Editing a minibinder against a ricin B lectin domain-containing protein

The target is a ricin B lectin domain-containing protein from Bailinhaonella thermotolerans.

Target sequence, possibly one domain of the protein: MLVAAAGLGVLATTVVTTPSSAAPAKAGHGPYYYIIAGHSGRSLMAETRWTPDGPGVLQAGGNDASHHWRVLNWGHAVVLVNRHTGLCATVPLGDDRRVRQERCDTGVLIRERATWRVESPRALWAGRYQHFRSYYNGDCMDVYGKSRRKFKIVQHFPCHGDWNQRFRLVRVPGT

Starting binder: MLTQLEKLLVEVWKDNAKENPEYAKARAESFKKDHKEGKLKISPEFLEAMLQAIKDFEEEQAKQ

Folding the sequences together gives this model.
């Protein structure tokens, strides 16, 4: 299967998938991804403590579960669920400029605010950099101030061409 | 019938509940409160699947 040269596609081997050998990936084991900021090369982390304004997302660079994301994709749309918190990266209501984490299960409005558009699903899965643009307000995911330091906030901000608004996925090994 | 997204969200909820029950407990309470208050805008099938996942989680926690 994977012999396909370059393509994905084969399977298994003769091994395309009987129910026992082709069972869906085990729940909770992935696949998970790091989300890497283009300007800094650092991975994005979920804040894990409750705060009055809700937990946010930071540029960090660690490798624990708070840096692991399940990426749910259909067409150009993605939803990003943090492995540690179980929450979705979201554009909050009101004038809050941070990307926050909110429950993924509240309905259409949260799915719009938690849904990001990628320009190319092919580029997404190839690990190439691109914008993640909110379906809710059109803003791009953005590392504040183009900082390369750890623990800087991730915000939503009008889209521009700079690398602090470009992100790529890197699969977490072993997931 | 659940959509693919809804199936994946339930799967991820269950996975997180195994790894981080403290977070899952808080999310379960918020979900049940929103349901009681009529704030959820979700399909009946997704609601039922989430309530079942929460029930299973809470029963497992009570055994410990």
């Amino acid at each position: 299967m994977l012999v396909a040269a370059a393509g994905l596609g084969v399977l298994a081997t003769t091994v395309v998938t009987t129910p026992s050998s082709a069972a869906p990936a085990k729940a909770g084991h992935g696949p998970y991804y790091y989300i890497i900021a283009g300007h800094s090369g650092r991975s994005l982390m979920a804040e894990t403590r409750w705060t009055p304004d809700g937990p946010g997302v930071l540029q960090a660079g660690g490798n624990d579960a708070s840096h692991h994301w399940r990426v749910l994709n259909w067409g150009h749309a993605v939803v990003l669920v943090n492995r540690h918190t179980g929450l979705c990266a979201t554009v909050p209501l009101g004038d809050d400029r941070r990307v926050r984490q909110e429950r993924c299960d509240t309905g259409v409005l949260i799915r719009e605010r938690a849904t990001w558009r990628v320009e190319s699903p092919r580029a997404l899965w190839a690990g190439r950099y691109q914008h993640f643009r909110s379906y809710y307000n059109g803003d791009c995911m953005d590392v504040y101030g183009k900082s390369r330091r750890k623990f800087k906030i991730v915000q939503h901000f009008p889209c521009h061409g700079d690398w602090n608004q470009r992100f790529r996925l890197v699969r977490v090994p072993g997931t | 019938m659940l959509t693919q997204l809804e199936k994946l969200l339930v799967e991820v909820w269950k996975d997180n509940a195994k790894e981080n029950p403290e977070y899952a407990k808080a999310r379960a309470e918020s979900f049940k409160k929103d349901h009681k208050e009529g704030k959820l805008k979700i399909s009946p099938e997704f609601l039922e699947a989430m309530l079942q996942a929460i029930k299973d989680f809470e029963e497992e926690q009570a055994k410990q």

All structures and binding effects here are computed predictions, not measurements.

Design 1 makes the edit N20D in the starting binder, our first parent. N20, in the loop after helix 1, rests against target H84 and hydrogen bonds to its backbone. The modelled interface deteriorates sharply, and no reliable bound arrangement is predicted. Aspartate has nearly the same shape but lacks the amide NH2, so the likely problem is a lost hydrogen bond donor and a new charge beside the target backbone.

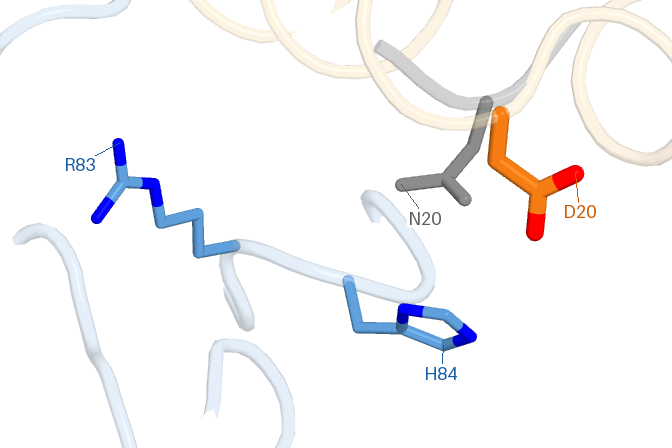
N20D overlaid on the parent's pose near target R83 and H84, with the old side chain gray, the new one orange and target residues blue. Each close-up shows one of several predicted models, with close polar atoms joined by dashes; a bond that most other predictions lack is treated as absent in the text.

Design 2 tries E59A in helix 3, where the glutamate has no consistent target contact. The modelled interface deteriorates. Alanine makes no lasting contact either, and binder E19 gains packing against target R83, so the contacts don't explain the loss.

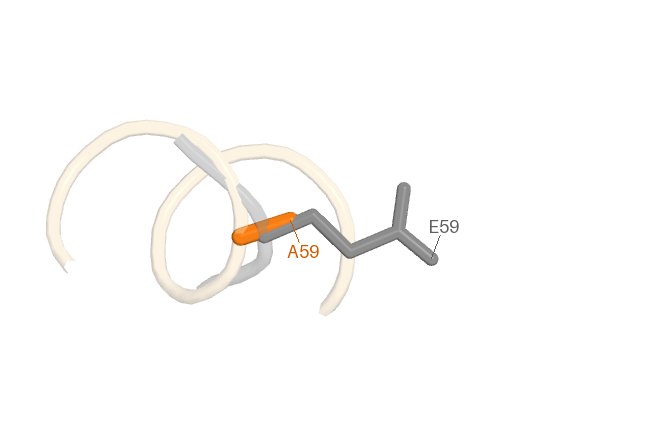
E59A, with no target residue near enough to draw.

Design 3 is F46D, replacing a helix 3 ring that lies against target D105. The modelled interface deteriorates severely, leaving the binder's placement uncertain. Removing the ring and putting one carboxylate beside another probably costs packing and adds repulsion.

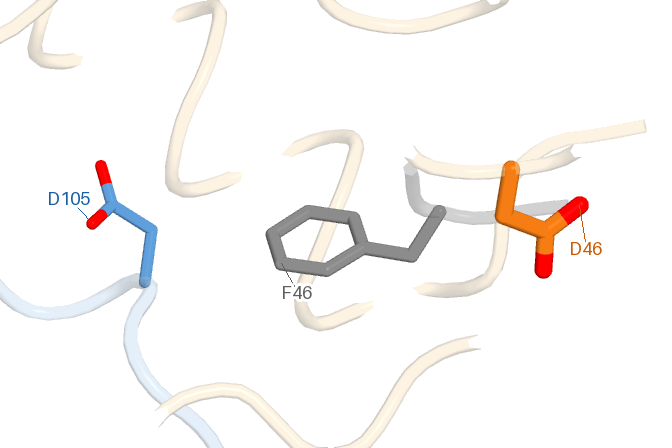
F46D overlaid on the parent's pose beside target D105.

Design 4 combines N16F, R27H and L47A. In helix 1, N16 hydrogen bonds to the backbone of target R83 and H84 and touches G86. In helix 2, R27 bonds to the target's T85 backbone and lies against G86, L87 and R103. L47, in helix 3, has no regular target partner. The modelled interface improves, and this becomes the parent.

F16 now covers target H84, T85 and G86, plausibly because a flat ring fits the backbone exposed around a glycine. H27 keeps the T85 bond and the G86 and L87 contacts, while binder Y23 loses packing against target T48 and T85. The gain can't be assigned to any one edit.

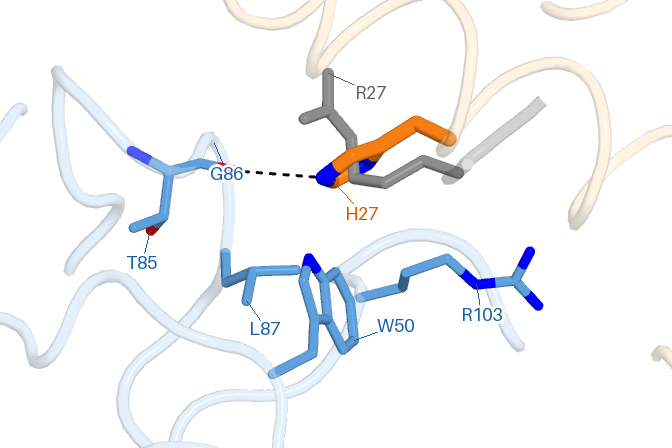
R27H among target W50, T85, G86, L87 and R103.

Design 5 makes E19R in helix 1, where the glutamate forms a salt bridge with target R83. There is a large deterioration in the modelled interface, and no dependable pose emerges. An attractive charge pair has presumably become a repulsive one.

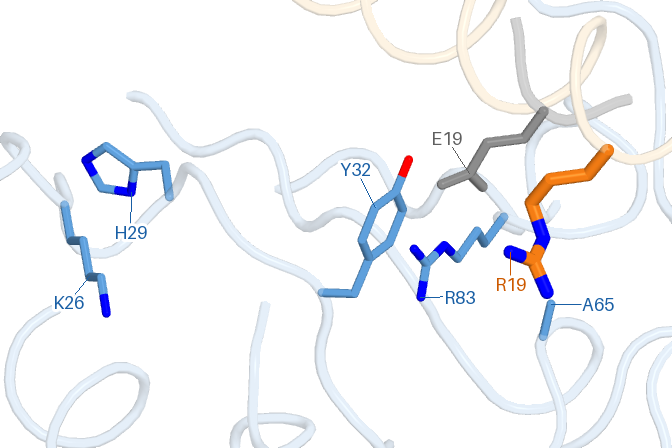
E19R with target K26, H29, Y32, A65 and R83.

Design 6 tries E29K at a helix 2 position without steady target contact. The modelled interface is essentially unchanged, so the parent stays. Binder Y23 regains its contact with target T85, but the lysine finds no partner, which may be why either charge is tolerated.

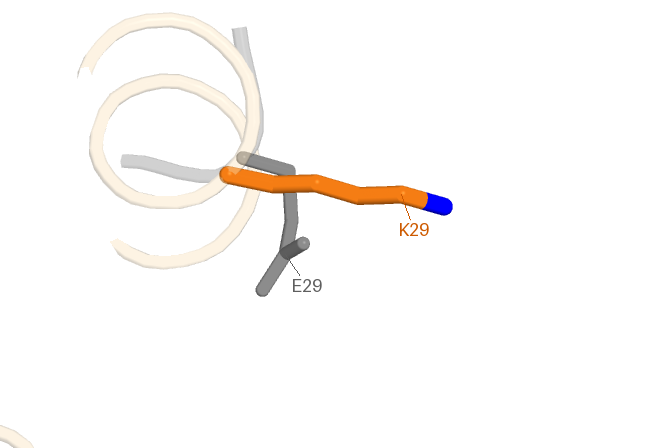
E29K, with no target residue within drawing range.

Design 7, F16Y, adds a hydroxyl to the ring covering target H84, T85 and G86. The modelled interface deteriorates markedly. Tyrosine keeps those contacts, reaches R83 and bonds to the H84 and T85 backbone, while binder H27 gains contacts with target R103 and D105. However, binder N20, Y23 and H27 lose their backbone bonds to target R83, T48 and T85, respectively. Accommodating the hydroxyl may disturb a network worth more than the new bonds.

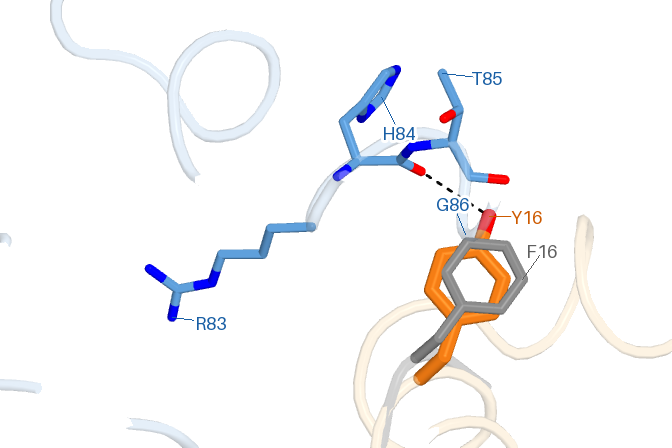
F16Y beside target R83, H84, T85 and G86.

Design 8 replaces the same ring over target H84 to G86 through F16L. Here the modelled interface deteriorates greatly. Leucine touches T85 and G86 but misses H84. Binder N20 also loses its bond to the target's R83 backbone, and binder Y23 and K41 lose contact with target H84 and V108, though Y23 gains T85. A smaller, branched side chain seems unable to cover this loop as a ring does.

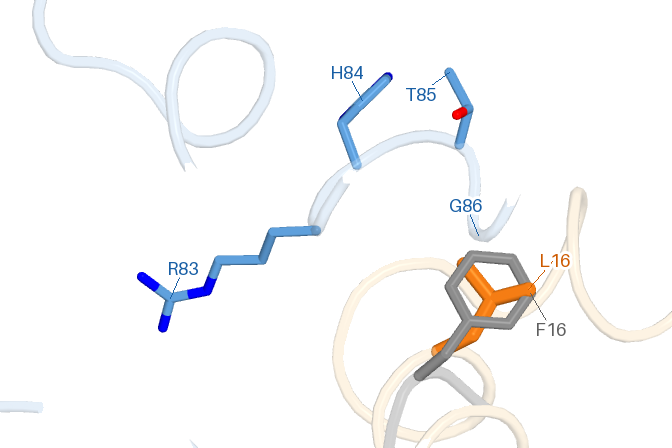
F16L beside target R83, H84, T85 and G86.

Design 9 brings together E19D, L40M and F46Y. In the parent, E19 pairs with target R83, loop residue L40 touches target T106, and F46 rests on target D105. The modelled interface deteriorates sharply, and the binder shifts. D19 loses the salt bridge and only grazes target H29, while M40 brushes target R103, D105 and T106. Binder Y46 and S30 gain hydrogen bonds to D105 and R103, respectively. Aspartate may be too short to reach R83, although the other edits could contribute.

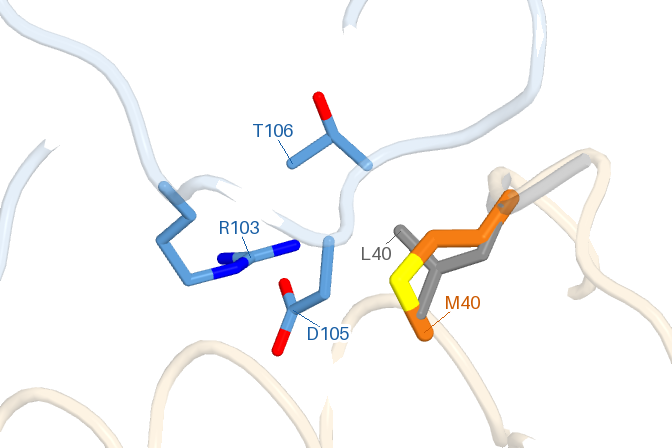
L40M near target R103, D105 and T106, with the parent overlaid on the new pose.

Design 10 is A26K, at a helix 2 alanine with no persistent target contact. The modelled interface improves, and the edit is carried forward. Binder H27 gains packing against target R103, and binder N20 loses its bond to the target's R83 backbone. The lysine itself has no steady partner, so the contacts offer no clear explanation.

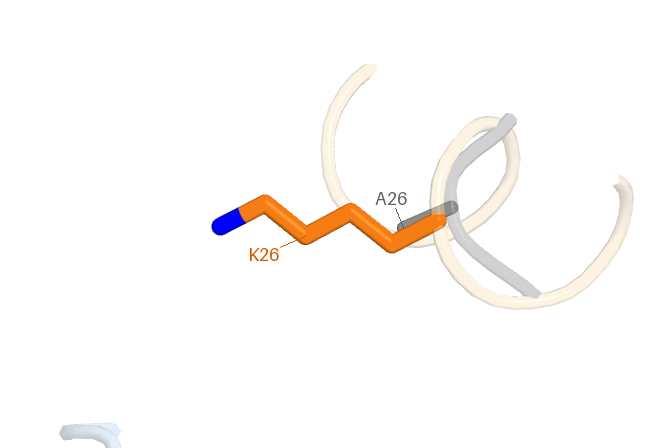
A26K, with no target residue close enough to show.

Design 11 makes M50K in helix 3, where methionine only brushes target D105. With this edit the modelled interface improves, giving a new parent. K50 forms a salt bridge with D105, and turning a marginal contact into a charge pair is the likely benefit. Elsewhere, binder D15 now meets target G28, and binder Y23 settles against target T48 and W50.

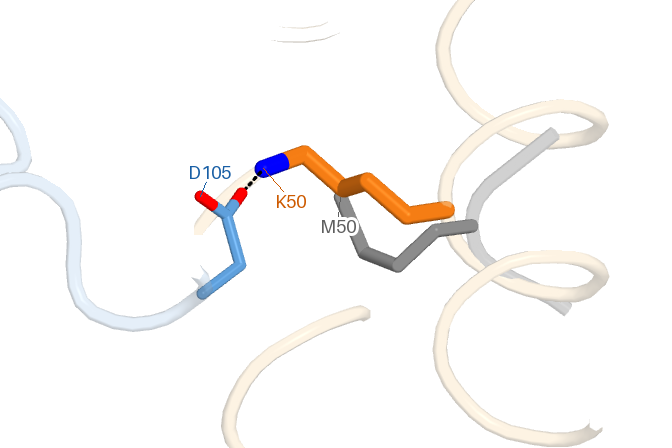
M50K beside target D105.

Design 12 tries L8V in helix 1, where leucine makes a glancing contact with target L72. The modelled interface holds about level, and the edit is not kept. Valine sits against L72, suggesting that either aliphatic side chain serves here.

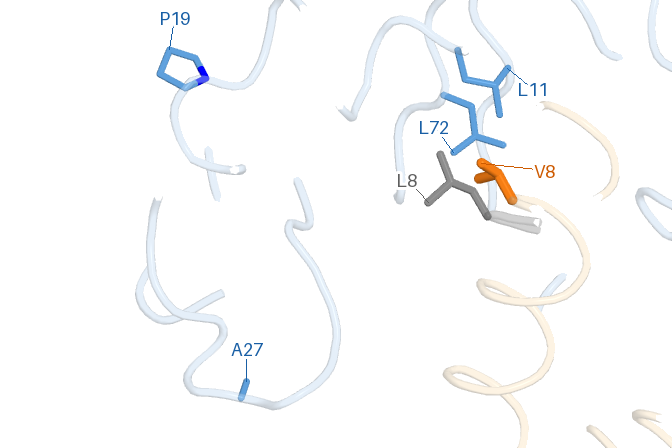
L8V with target L11, P19, A27 and L72.

Design 13 combines F16K, D34E and L40Y. F16 covers target H84 to G86, D34 in helix 2 forms a salt bridge with target R103, and L40 lightly touches target R103 and D105. The modelled interface deteriorates severely, with no trustworthy pose. Given the single edits at position 16, losing that ring is a reasonable suspect, but its effect isn't isolated here.

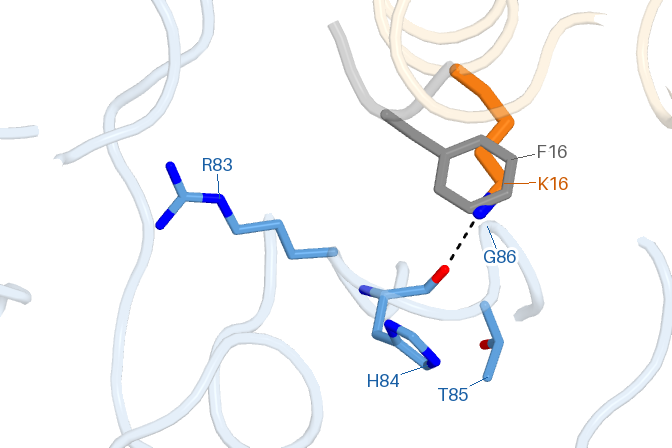
F16K near target R83, H84, T85 and G86.

Design 14 applies F16L to the parent that now carries K26 and K50, whose F16 still spans target H84 to G86. The modelled interface deteriorates by a wide margin. Leucine again misses H84, binder N20 loses a hydrogen bond to that histidine, and binder Y23 and S30 lose contact with target T48 and W50, respectively. The added lysines apparently can't make up for the ring.

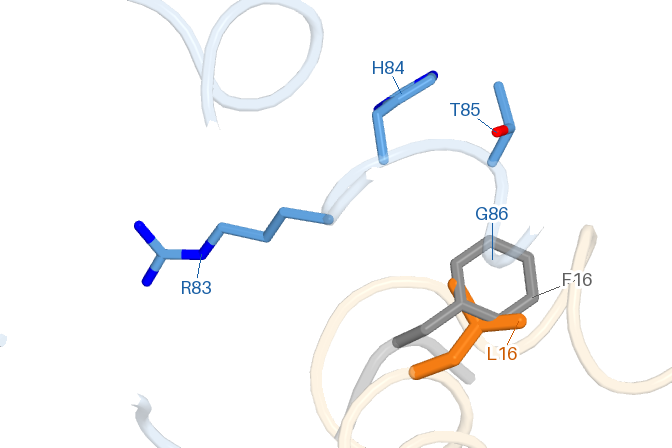
F16L with target R83, H84, T85 and G86.

Design 15 is Q4K, early in helix 1, where glutamine has no stable contact with the target. Little changes in the modelled interface, and the parent is retained. Lysine also stays unengaged, probably because this position lies outside the binding surface.

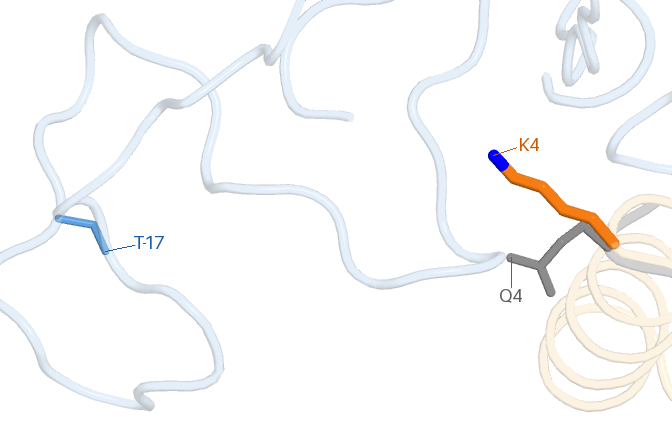
Q4K near target T17.

Design 16 makes V12L, Y23N and F31Y. V12, in helix 1, sits against target R70 and V81. In helix 2, Y23 bonds to the target's T48 backbone and touches T48, W50 and T85, while F31 lies against target R103 and D105. The modelled interface deteriorates heavily, and the binder can't be placed reliably. Losing the broad Y23 ring could be responsible, as could crowding from the two larger side chains.

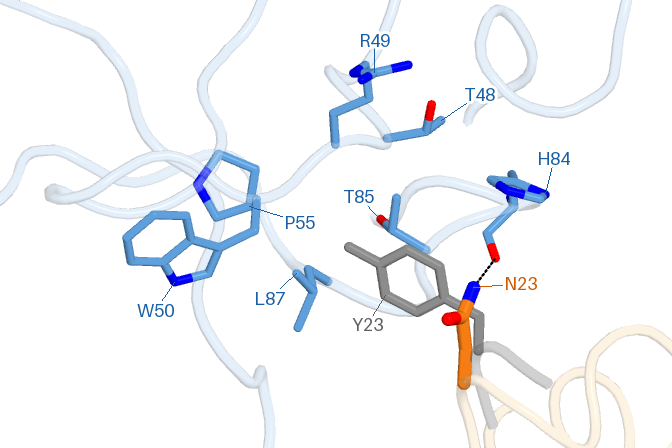
Y23N among target T48, R49, W50, P55, H84, T85 and L87.

Design 17 combines E11D, E19R and K26E. E11, in helix 1, grazes target A27, E19 pairs with target R83, and K26 rests on target W50 in this parent. The modelled interface deteriorates steeply as the pose shifts. D11 touches target H29 and makes a backbone hydrogen bond to it, but R19 sits against the like-charged R83. E26 has no steady contact, and binder Y23, H27 and S30 all lose W50. Repulsion at position 19 would agree with design 5, though the three effects can't be separated.

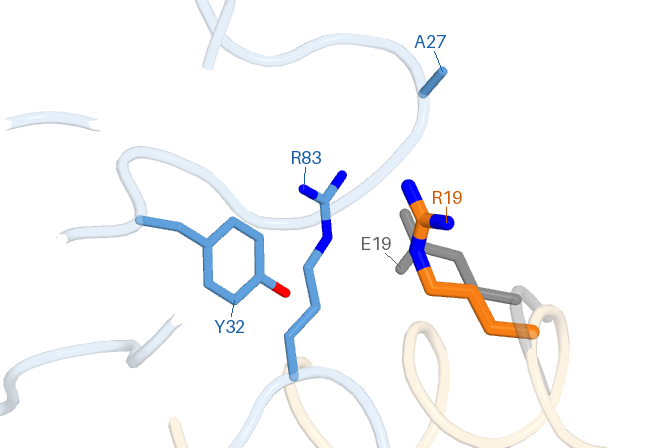
E19R with target A27, Y32 and R83.

The best overall is design 11, carrying N16F, A26K, R27H, L47A and M50K. Its modelled interface is confidently predicted and greatly improved over the start.

Its sequence: MLTQLEKLLVEVWKDFAKENPEYAKKHAESFKKDHKEGKLKISPEFAEAKLQAIKDFEEEQAKQ

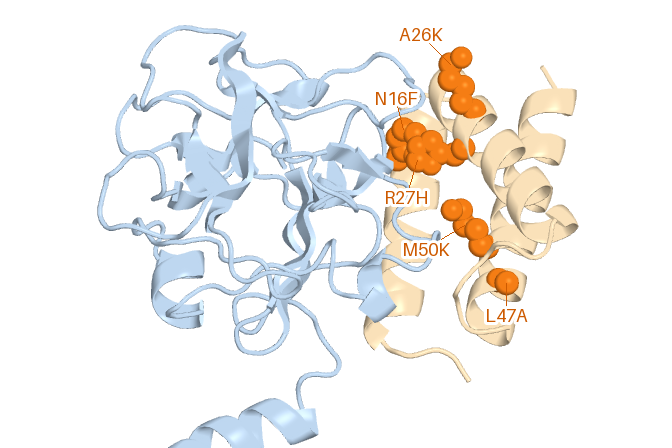
The whole final complex, with the target pale blue, the binder pale orange and side chains that differ from the start as orange spheres.

The predictions favor a binder that covers the target's R83 to L87 stretch and complements the charges around it. Binder position 16 does best with phenylalanine, and both leucine and tyrosine fare much worse. Beside it, the N20 amide and H27 ring hydrogen bond to the target backbone. The favored charges are glutamate at 19 for target R83 and lysine at 50 for target D105, which binder F31 and F46 also contact. Binder D34 pairs with target R103, though it is never edited alone.

The model also places aliphatic binder residues L5, L9 and V12 on the target patch around L72, W74 and V81, and gathers binder Y23, K26, H27 and S30 around target W50. Binder positions 4, 8 and 29 tolerate the edits tried. The predictions argue against arginine at 19, aspartate at 20 or 46, alanine at 59, and new hydrogen bonds that come at the expense of existing ones to the target backbone.